# Tuning a minibinder for PqqD

The target is PqqD, the pyrroloquinoline quinone biosynthesis peptide chaperone from Acetobacteraceae.

Target sequence: MQRALDHARCPAACVYGRSSRPRRLRRSPYTRGLHRVSVSETSVLKFTRGHRLQHDRVRDVWLIQAPEKAFIADPVAAAILRLVDGARPLSAIIDDLAASYQAPRDLIATDVQALLASLLDQKVLGA

Starting binder sequence: QRRFFESVKEFILENVKSPKQAETVERLFSEFYRETMENLEVFSREDGAEKTIRFFKRMKELFLSNIPKEFHPEIDRFLRVMRLSVMPKQ

A model of the two together, with the target as the first chain:
């Protein structure tokens, strides 16, 4: 076994979780750039049935649980997904994050929309 | 943070096709880590956002110029996540 993180078995192609089968050229959900799902700021996002965010307290990481697998969410994705409640529009989530980071809102909006587009395309989230 | 950084680097290292590409990947990630650590205080200041944006734009150009095209979407996402992670808060 290599060192501290070798056993994670979370290839970068599955940044939000581990793949059940290791593969070499698999793309992560976040790298499907040719499938450009547009995410409107007026959208109210919610987790699709069978999907949820769960905190793994032992490893102190956030997991996206899905019906057949789980993904480790990076800290930024986790921060965004913790604000997804099925009630507030994406504009409110972006406003909250922009205030928290004290960064230009349009930068936060672009980054958040890019990070969420793949999750919408994969039906982890829905509008 | 550190787990995400190492996860992305490890994935790319596992999928490059030559030792020369692996050496390039190791060098770029090491350079990125070192420069990020050297500038953490600057990035965390309330007036650091412009320098943070400029730093990550330069890193994106460096990575995309030296890393095989098939990894460019992963690099783009990696840099977006890292940028948000180091931006000033509150």
């Amino acid at each position: 076994m290599q060192r501290a993180l070798d056993h994670a078995r979370c290839p970068a192609a599955c940044v939000y979780g581990r793949s059940s089968r290791p593969r070499r050229l698999r793309r992560s959900p976040y790298t499907r750039g040719l499938h450009r799902v547009s995410v409107s700021e007026t959208s109210v996002l919610k987790f699709t049935r069978g999907h949820r965010l769960q905190h793994d307290r032992v490893r102190d990481v956030w997991l996206i649980q899905a019906p057949e697998k789980a993904f480790i969410a990076d800290p930024v994705a986790a921060a965004i997904l913790r604000l997804v409640d099925g009630a507030r529009p994406l504009s409110a989530i972006i406003d909250d994050l922009a205030a928290s980071y004290q960064a230009p809102r349009d930068l936060i909006a672009t980054d958040v929309q890019a990070l969420l587009a793949s999750l919408l395309d994969q039906k982890v989230l829905g509008a | 943070q550190r787990r995400f950084f190492e996860s992305v680097k490890e994935f790319i290292l596992e999928n490059v096709k030559s030792p020369k590409q692996a050496e390039t990947v190791e060098r770029l990630f090491s350079e990125f880590y070192r420069e990020t650590m050297e500038n953490l205080e600057v990035f965390s200041r309330e007036d650091g956002a412009e320098k943070t944006i400029r730093f990550f734009k330069r890193m994106k150009e460096l990575f995309l110029s030296n890393i095989p095209k098939e990894f460019h979407p992963e690099i783009d996402r990696f840099l977006r996540v890292m940028r948000l992670s180091v931006m000033p808060k509150q």

Every structure and effect described here comes from computational prediction of the complex, and none has been measured.

## Step 1: L84M/K89N

The starting design is the first parent. Its L84, on helix 4, rests against target V76 and D111, while K89, in the tail, lies against target Y101. Looking at L84M/K89N, the predicted binding verdict is unfavorable.

The variant cannot be placed reliably on the target, so there are no new contacts to interpret. Either substitution could be responsible, and neither is kept.

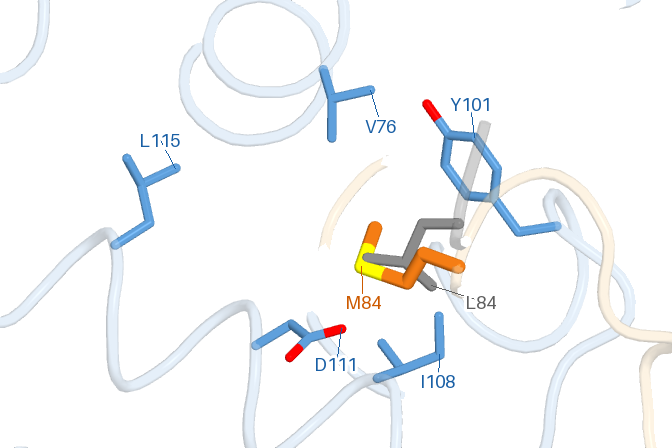
L84M near target V76, Y101 and D111, with the old side chain in gray, the new one in orange and target residues in blue. These views use one predicted model apiece and draw its polar contacts as dashes; a bond that most other predictions lack is treated as absent in the text.

## Step 2: A49K

A49, on binder helix 3, just grazes target P104. The A49K variant is expected to bind less tightly than the parent.

Its binding geometry is uncertain. One possibility is that a long, charged lysine fits poorly where a single methyl group approaches the target's loop.

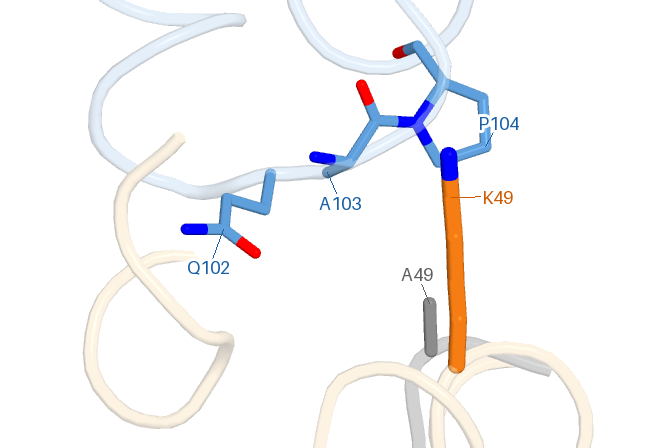
A49K, laid onto the parent's pose, beside target Q102, A103 and P104.

## Step 3: I53V

One turn along helix 3, I53 nestles against target P104 and L107. Here's what I53V does to this binder: it lowers predicted affinity.

Again, no dependable model of the complex emerges. Valine keeps isoleucine's branching but is one carbon smaller, which suggests that this hydrophobic patch needs the extra reach.

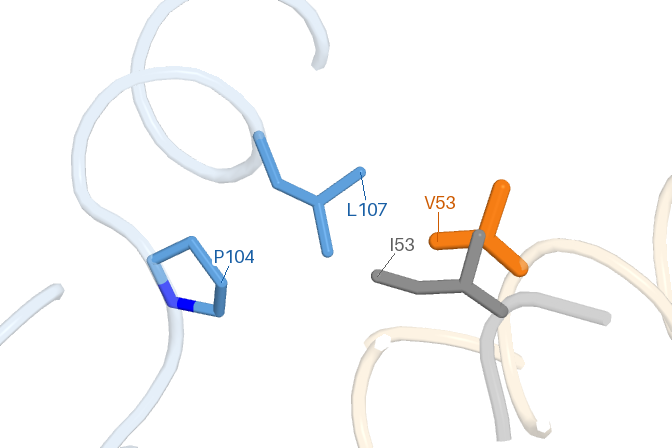
I53V with target P104 and L107.

## Step 4: E74K

E74, on binder helix 4, makes only glancing contact with target A12. Think of E74K as a predicted downgrade to binding.

The variant has no well-defined placement, and the faint original contact explains little. The charge reversal may be unwelcome near target R26 and R27.

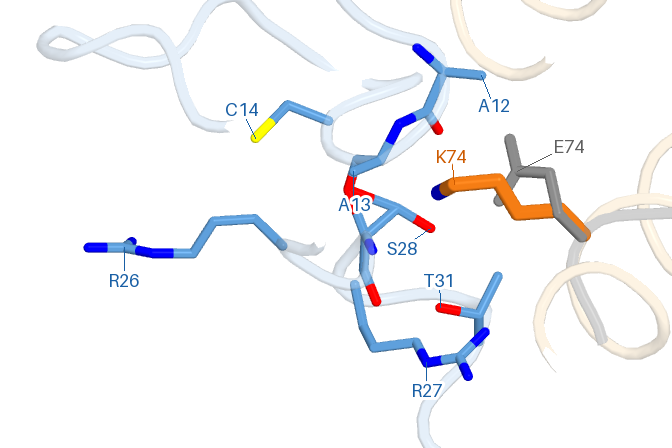
E74K, laid onto the parent's pose, near target A12, R26, R27 and T31.

## Step 5: P88K

P88, in the binder's tail, brushes target S100, Y101 and Q102. In the P88K variant, modelled recognition of the target is greatly improved over the parent.

K88 lies against target Y101, and the binder repositions. Its M87 gains a backbone-to-backbone hydrogen bond with target Q102, while its Q90 loses one with target S100. Binder R3 and F4 also pick up contacts with target V61 and P75, respectively. Proline restricts backbone shape, so replacing it probably frees the tail to line up with the target's loop. This variant becomes the parent.

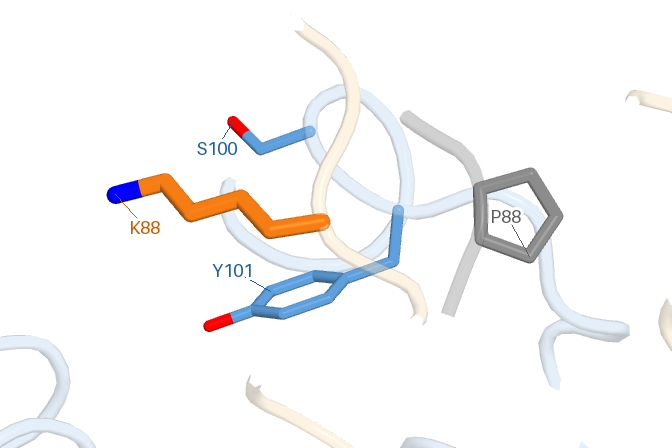
P88K beside target S100 and Y101, with the old binder laid onto the new pose.

## Step 6: E46P/P73D

E46, in a binder loop, skims target Q102, and P73, on helix 4, skims target T31. For E46P/P73D, the computed binding verdict is neutral.

P46 settles against target Q102, while D73 stays at the fringe of target T31. The binder shifts, and its R3 loses contact with target R59 and V61. Gains and losses may cancel, and the parent stays as it is.

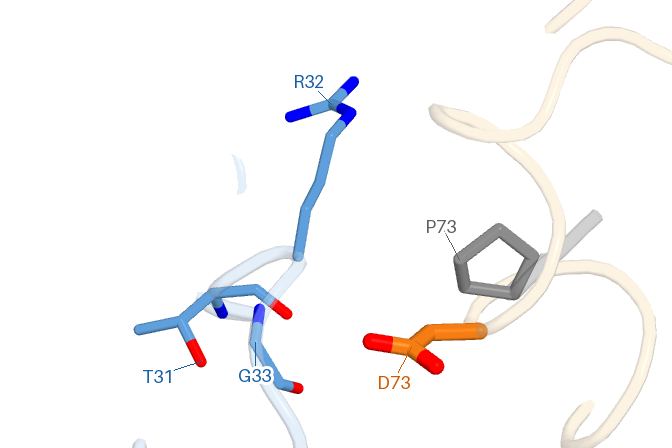
P73D near target T31, R32 and G33.

## Step 7: R83F

R83, on binder helix 4, leans on target L107 and forms a salt bridge with target D111. The R83F variant is predicted to hold the target less tightly than the parent.

Phenylalanine contacts target A103 and L107 but cannot pair with a charge. Binder R77 takes up a salt bridge with D111 in the altered pose, yet other contacts disappear, including binder I53 against L107. Arginine seems better suited because it offers both a hydrocarbon stem and a positive tip.

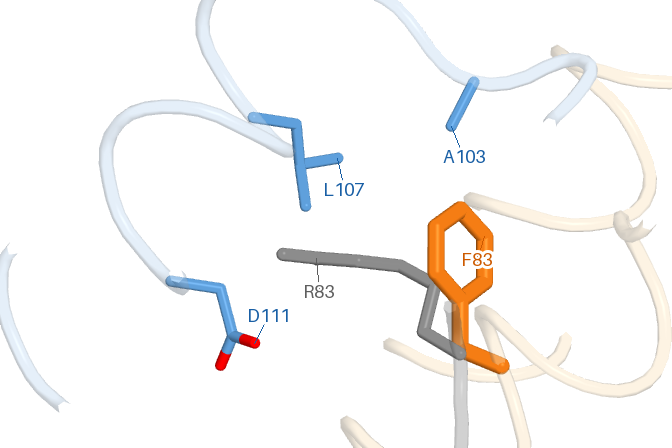
R83F with target A103, L107 and D111.

## Step 8: R77W

In the parent, R77 on helix 4 forms a salt bridge with target D74. Here's what R77W does in the prediction: it raises affinity.

The pose adjusts, and the tryptophan sits against target P11, A12, Y30 and L115 while hydrogen bonding to D74. Its broad ring probably covers hydrophobic surface better than arginine does, with the ring NH still giving the aspartate a partner. Binder R3 loses its contact with target V61. R77W joins P88K in the parent.

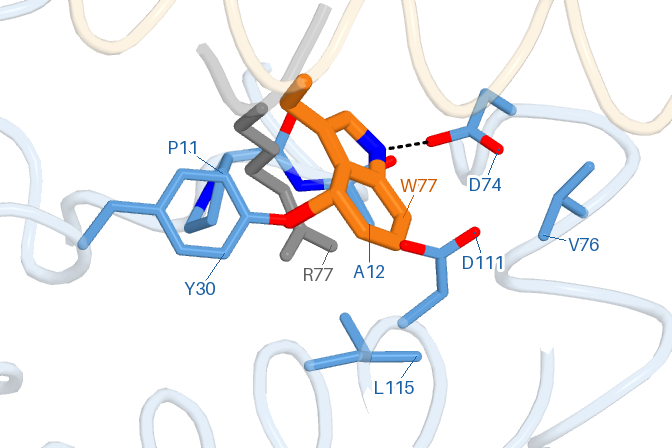
R77W among target P11, A12, Y30, D74 and L115.

## Step 9: N15E

N15, on binder helix 1, has no consistent contact with the target. Think of N15E as a neutral substitution for predicted binding.

The glutamate only just reaches target L25. This position appears too peripheral for the added charge to matter, and N15 stays.

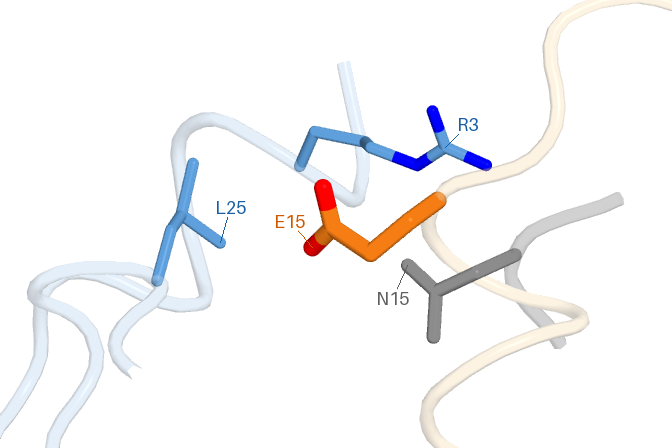
N15E near target R3 and L25.

## Step 10: D76W

Binder D76 sits next to W77 on helix 4 but makes no lasting target contact. In the D76W variant, computed recognition of the target is far poorer than in the parent.

The new tryptophan finds no steady partner either. As the binder moves, W77 gains packing against target D74 but leaves target L115, and I53 leaves target P104. The harm looks indirect, perhaps through a change in how W77 is seated.

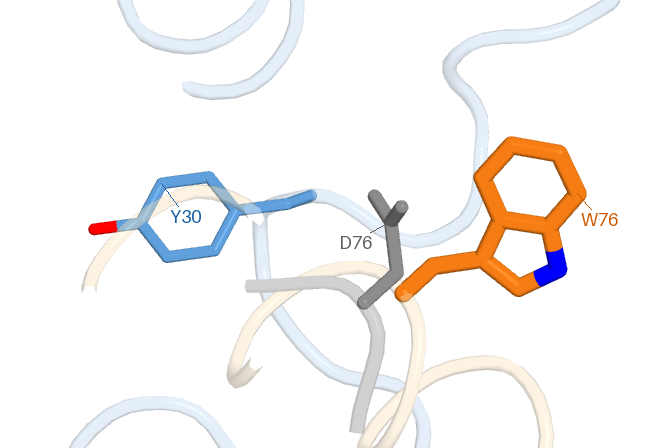
D76W with target Y30.

## Step 11: D76E

D76E keeps the charge of that same non-contacting aspartate and lengthens it by one carbon. Here the predicted binding verdict is strongly unfavorable.

Glutamate also fails to engage the target, and binder W77 again loses target L115. Since a bulky aromatic and a close chemical relative both fare badly, aspartate's particular geometry may support the local structure. Direct target contacts do not explain the size of the effect.

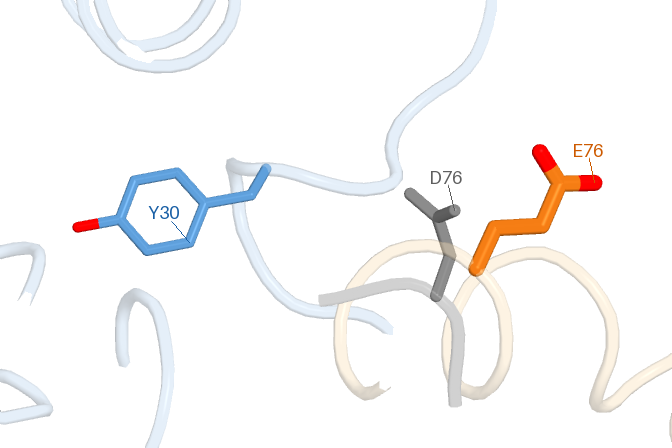
D76E with target Y30.

## Step 12: F11V

F11, on binder helix 1, rests against target Y16 and L25. The F11V variant is expected to bind about as well as the parent.

The pose changes, leaving valine with only a light touch on target R9. The ring's contacts apparently contribute little, a reminder that a visible contact need not be an important one. The parent keeps F11.

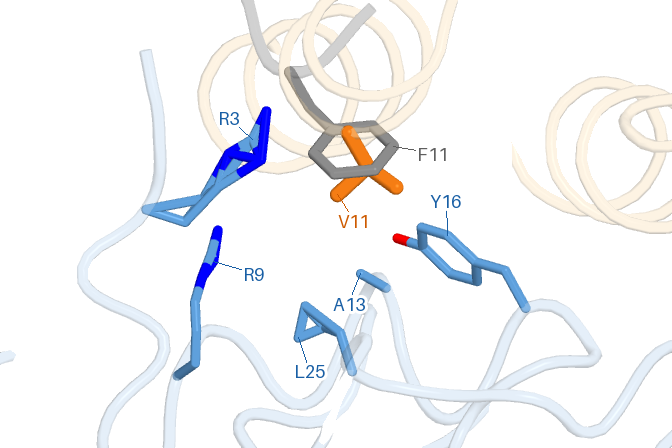
F11V near target R9, Y16 and L25.

## Step 13: K89N

In the parent's tail, K89 runs along target A99 through Q102, hydrogen bonding to the backbones of A99 and S100. Here's what K89N does on its own: it leaves modelled affinity about the same.

Asparagine preserves both hydrogen bonds and adds one to target Q102, although binder I53 slips off target P104. The backbone pairing may matter more than the lysine's charge. This also points toward L84M as the problem in step 1, though the parent there is different. K89N is not carried forward.

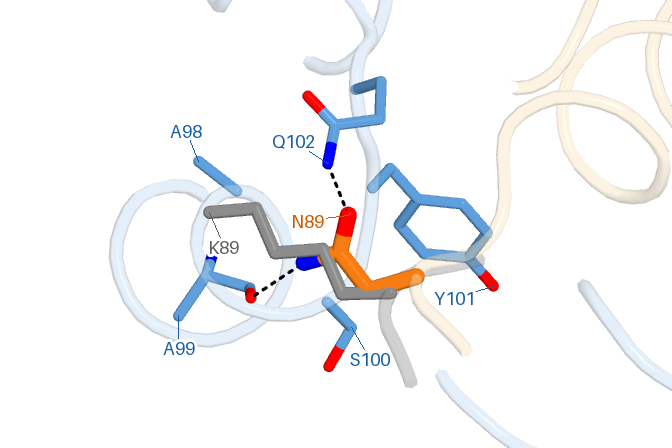
K89N alongside target A99, S100, Y101 and Q102.

## Step 14: S85W/M87Q

Near the end of binder helix 4, S85 grazes target V76. M87 lies against target Q102 and A103 and shares a backbone hydrogen bond with Q102. Think of S85W/M87Q as a large downgrade to predicted binding.

W85 still hardly reaches V76. Q87 keeps the backbone bond and adds another hydrogen bond to Q102, but gives up A103. Elsewhere, binder W77 loses its hydrogen bond to target D74, and binder I53 loses target P104. Added bulk or lost hydrophobic contact could be to blame, and this pair cannot separate them.

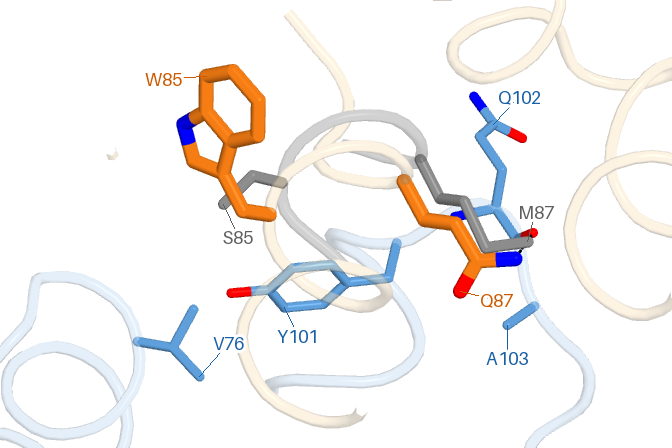
S85W/M87Q with target V76, Y101, Q102 and A103.

## Step 15: S7E/P73D

S7, on binder helix 1, lightly touches target Y16, while P73, on helix 4, brushes target S28 and T31. In the S7E/P73D variant, predicted recognition of the target is improved over the parent.

The binder resettles with E7 near target R9 and D73 near target T31 through L34. These contacts are faint and offer no firm explanation, though the new negative charges may complement target R9 and R32. P73D also appears in the neutral pair of step 6, but neither substitution is tested alone, so neither gets sole credit. Both enter the parent.

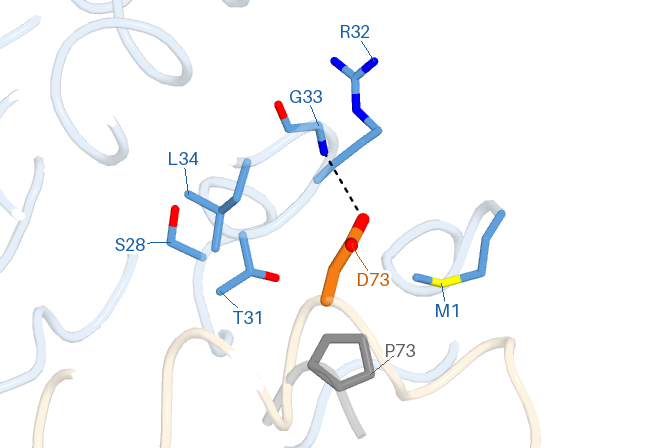
P73D near target S28, T31, R32, G33 and L34.

## Step 16: E10W

E10, on binder helix 1, has no stable partner on the target. The E10W variant is predicted to bind about as tightly as the parent.

Tryptophan reaches target R9 and C10, and binder F71 gains contact with target L25. As with F11V, aromatic packing along this part of helix 1 seems to count for little. E10 stays.

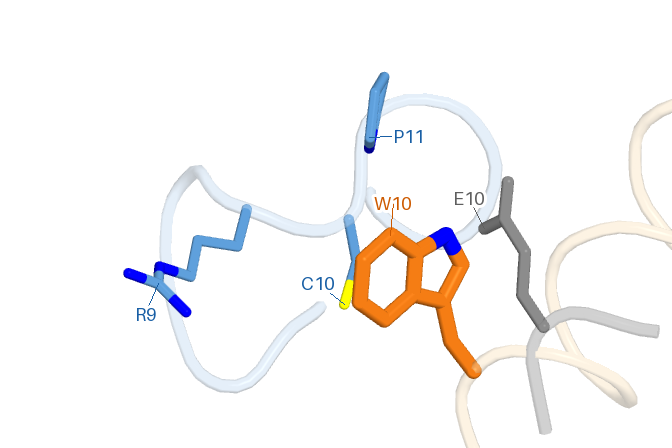
E10W beside target R9, C10 and P11.

## Step 17: V81D

V81, on binder helix 4, fits against target D74 and V76. Here's what V81D does to this binder: it sharply lowers computed affinity.

The aspartate still touches both residues and even hydrogen bonds to the backbone of V76. However, it places a negative charge close to target D74. Repulsion, along with the cost of shielding a charge from water, probably outweighs the new bond.

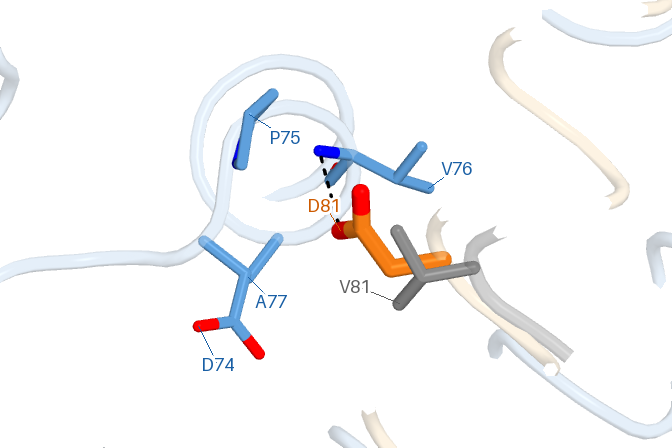
V81D against target D74, P75, V76 and A77.

## Step 18: E74Q/V81M

On the parent's helix 4, E74 hydrogen bonds to target T31, and V81 contacts target D74 and V76. Think of E74Q/V81M as a major downgrade to modelled binding.

Q74 loses its hold on the target, and M81 retains only V76. Binder W77 and R3 also lose their hydrogen bonds to target D74 and R59, respectively. Removing the charge, replacing compact valine with a longer side chain, or both may unseat the helix.

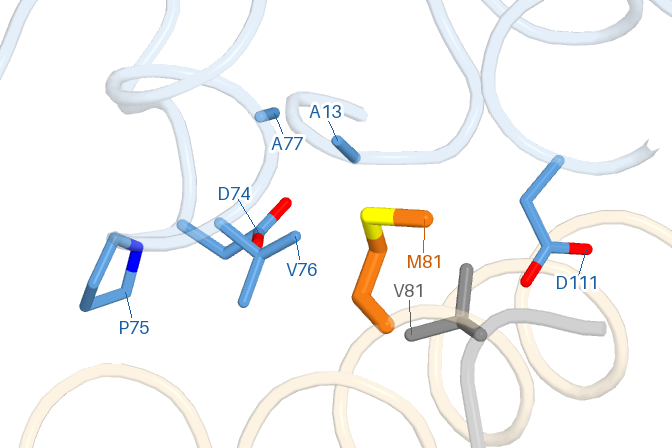
V81M near target D74, P75, V76 and D111.

## Step 19: R83N

Binder R83 still lies against target L107 and pairs with target D111. In the R83N variant, recognition of the target is predicted to be far poorer than in the parent.

Short, neutral asparagine loses the salt bridge and scarcely reaches L107. Binder R3 also loses its hydrogen bond to target R59. Together with R83F, this suggests that both length and positive charge matter here, and R83 stays.

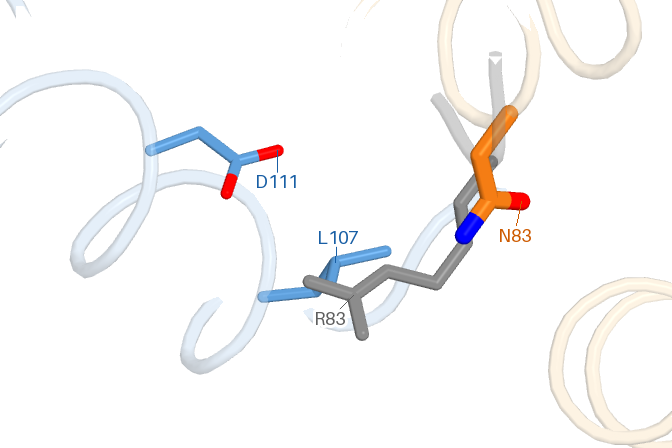
R83N with target L107 and D111.

## The design with S7E/P73D/R77W/P88K

The best design overall carries P88K, R77W and the S7E/P73D pair. It is predicted to bind far better than the starting design, with a confidently modelled interface.

Final binder sequence: QRRFFEEVKEFILENVKSPKQAETVERLFSEFYRETMENLEVFSREDGAEKTIRFFKRMKELFLSNIPKEFHDEIDWFLRVMRLSVMKKQ

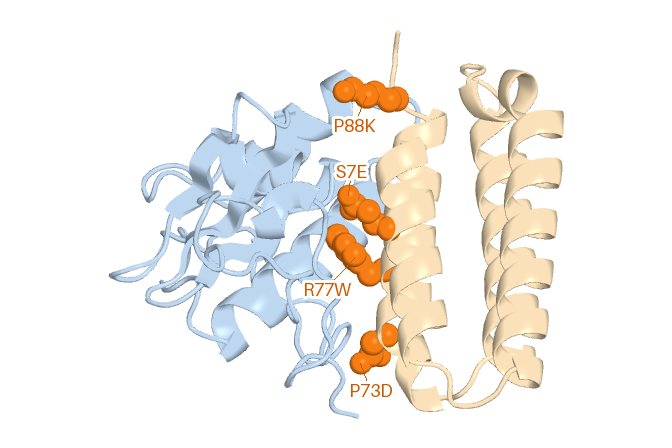
The whole final complex, with the target in pale blue, the binder in pale orange and side chains that differ from the start as orange spheres.

## What PqqD wants from a binder

The predictions favor an interface built around binder helix 4. At position 77, they prefer tryptophan, which in the final complex contacts target Y30, T31, L34, V76 and L115 and hydrogen bonds to target D74. Position 81 suits a compact hydrophobic residue such as valine, and position 83 suits an arginine spanning target L107 and D111. Binder R80 adds another salt bridge to D111, and binder L84 rests against target V76, Y101 and D111, though neither is tested alone.

Beside the target's A99 to P104 stretch, the predictions favor a tail that can pair backbone to backbone through binder positions 87 and 89, with lysine in place of proline at 88. On helix 3, they prefer small alanine at 49 and the full reach of isoleucine at 53. Acidic residues are favored at binder positions 74 and 76, specifically aspartate at 76, and at 7 and 73 as a pair.

The changes to avoid, on these predictions, are a negative charge at binder position 81, lysine at 49 or 74, a shorter side chain at 53, and the loss of R83 or D76. Binder positions 10, 11, 15 and 89 tolerate the substitutions tried, with little predicted gain or loss.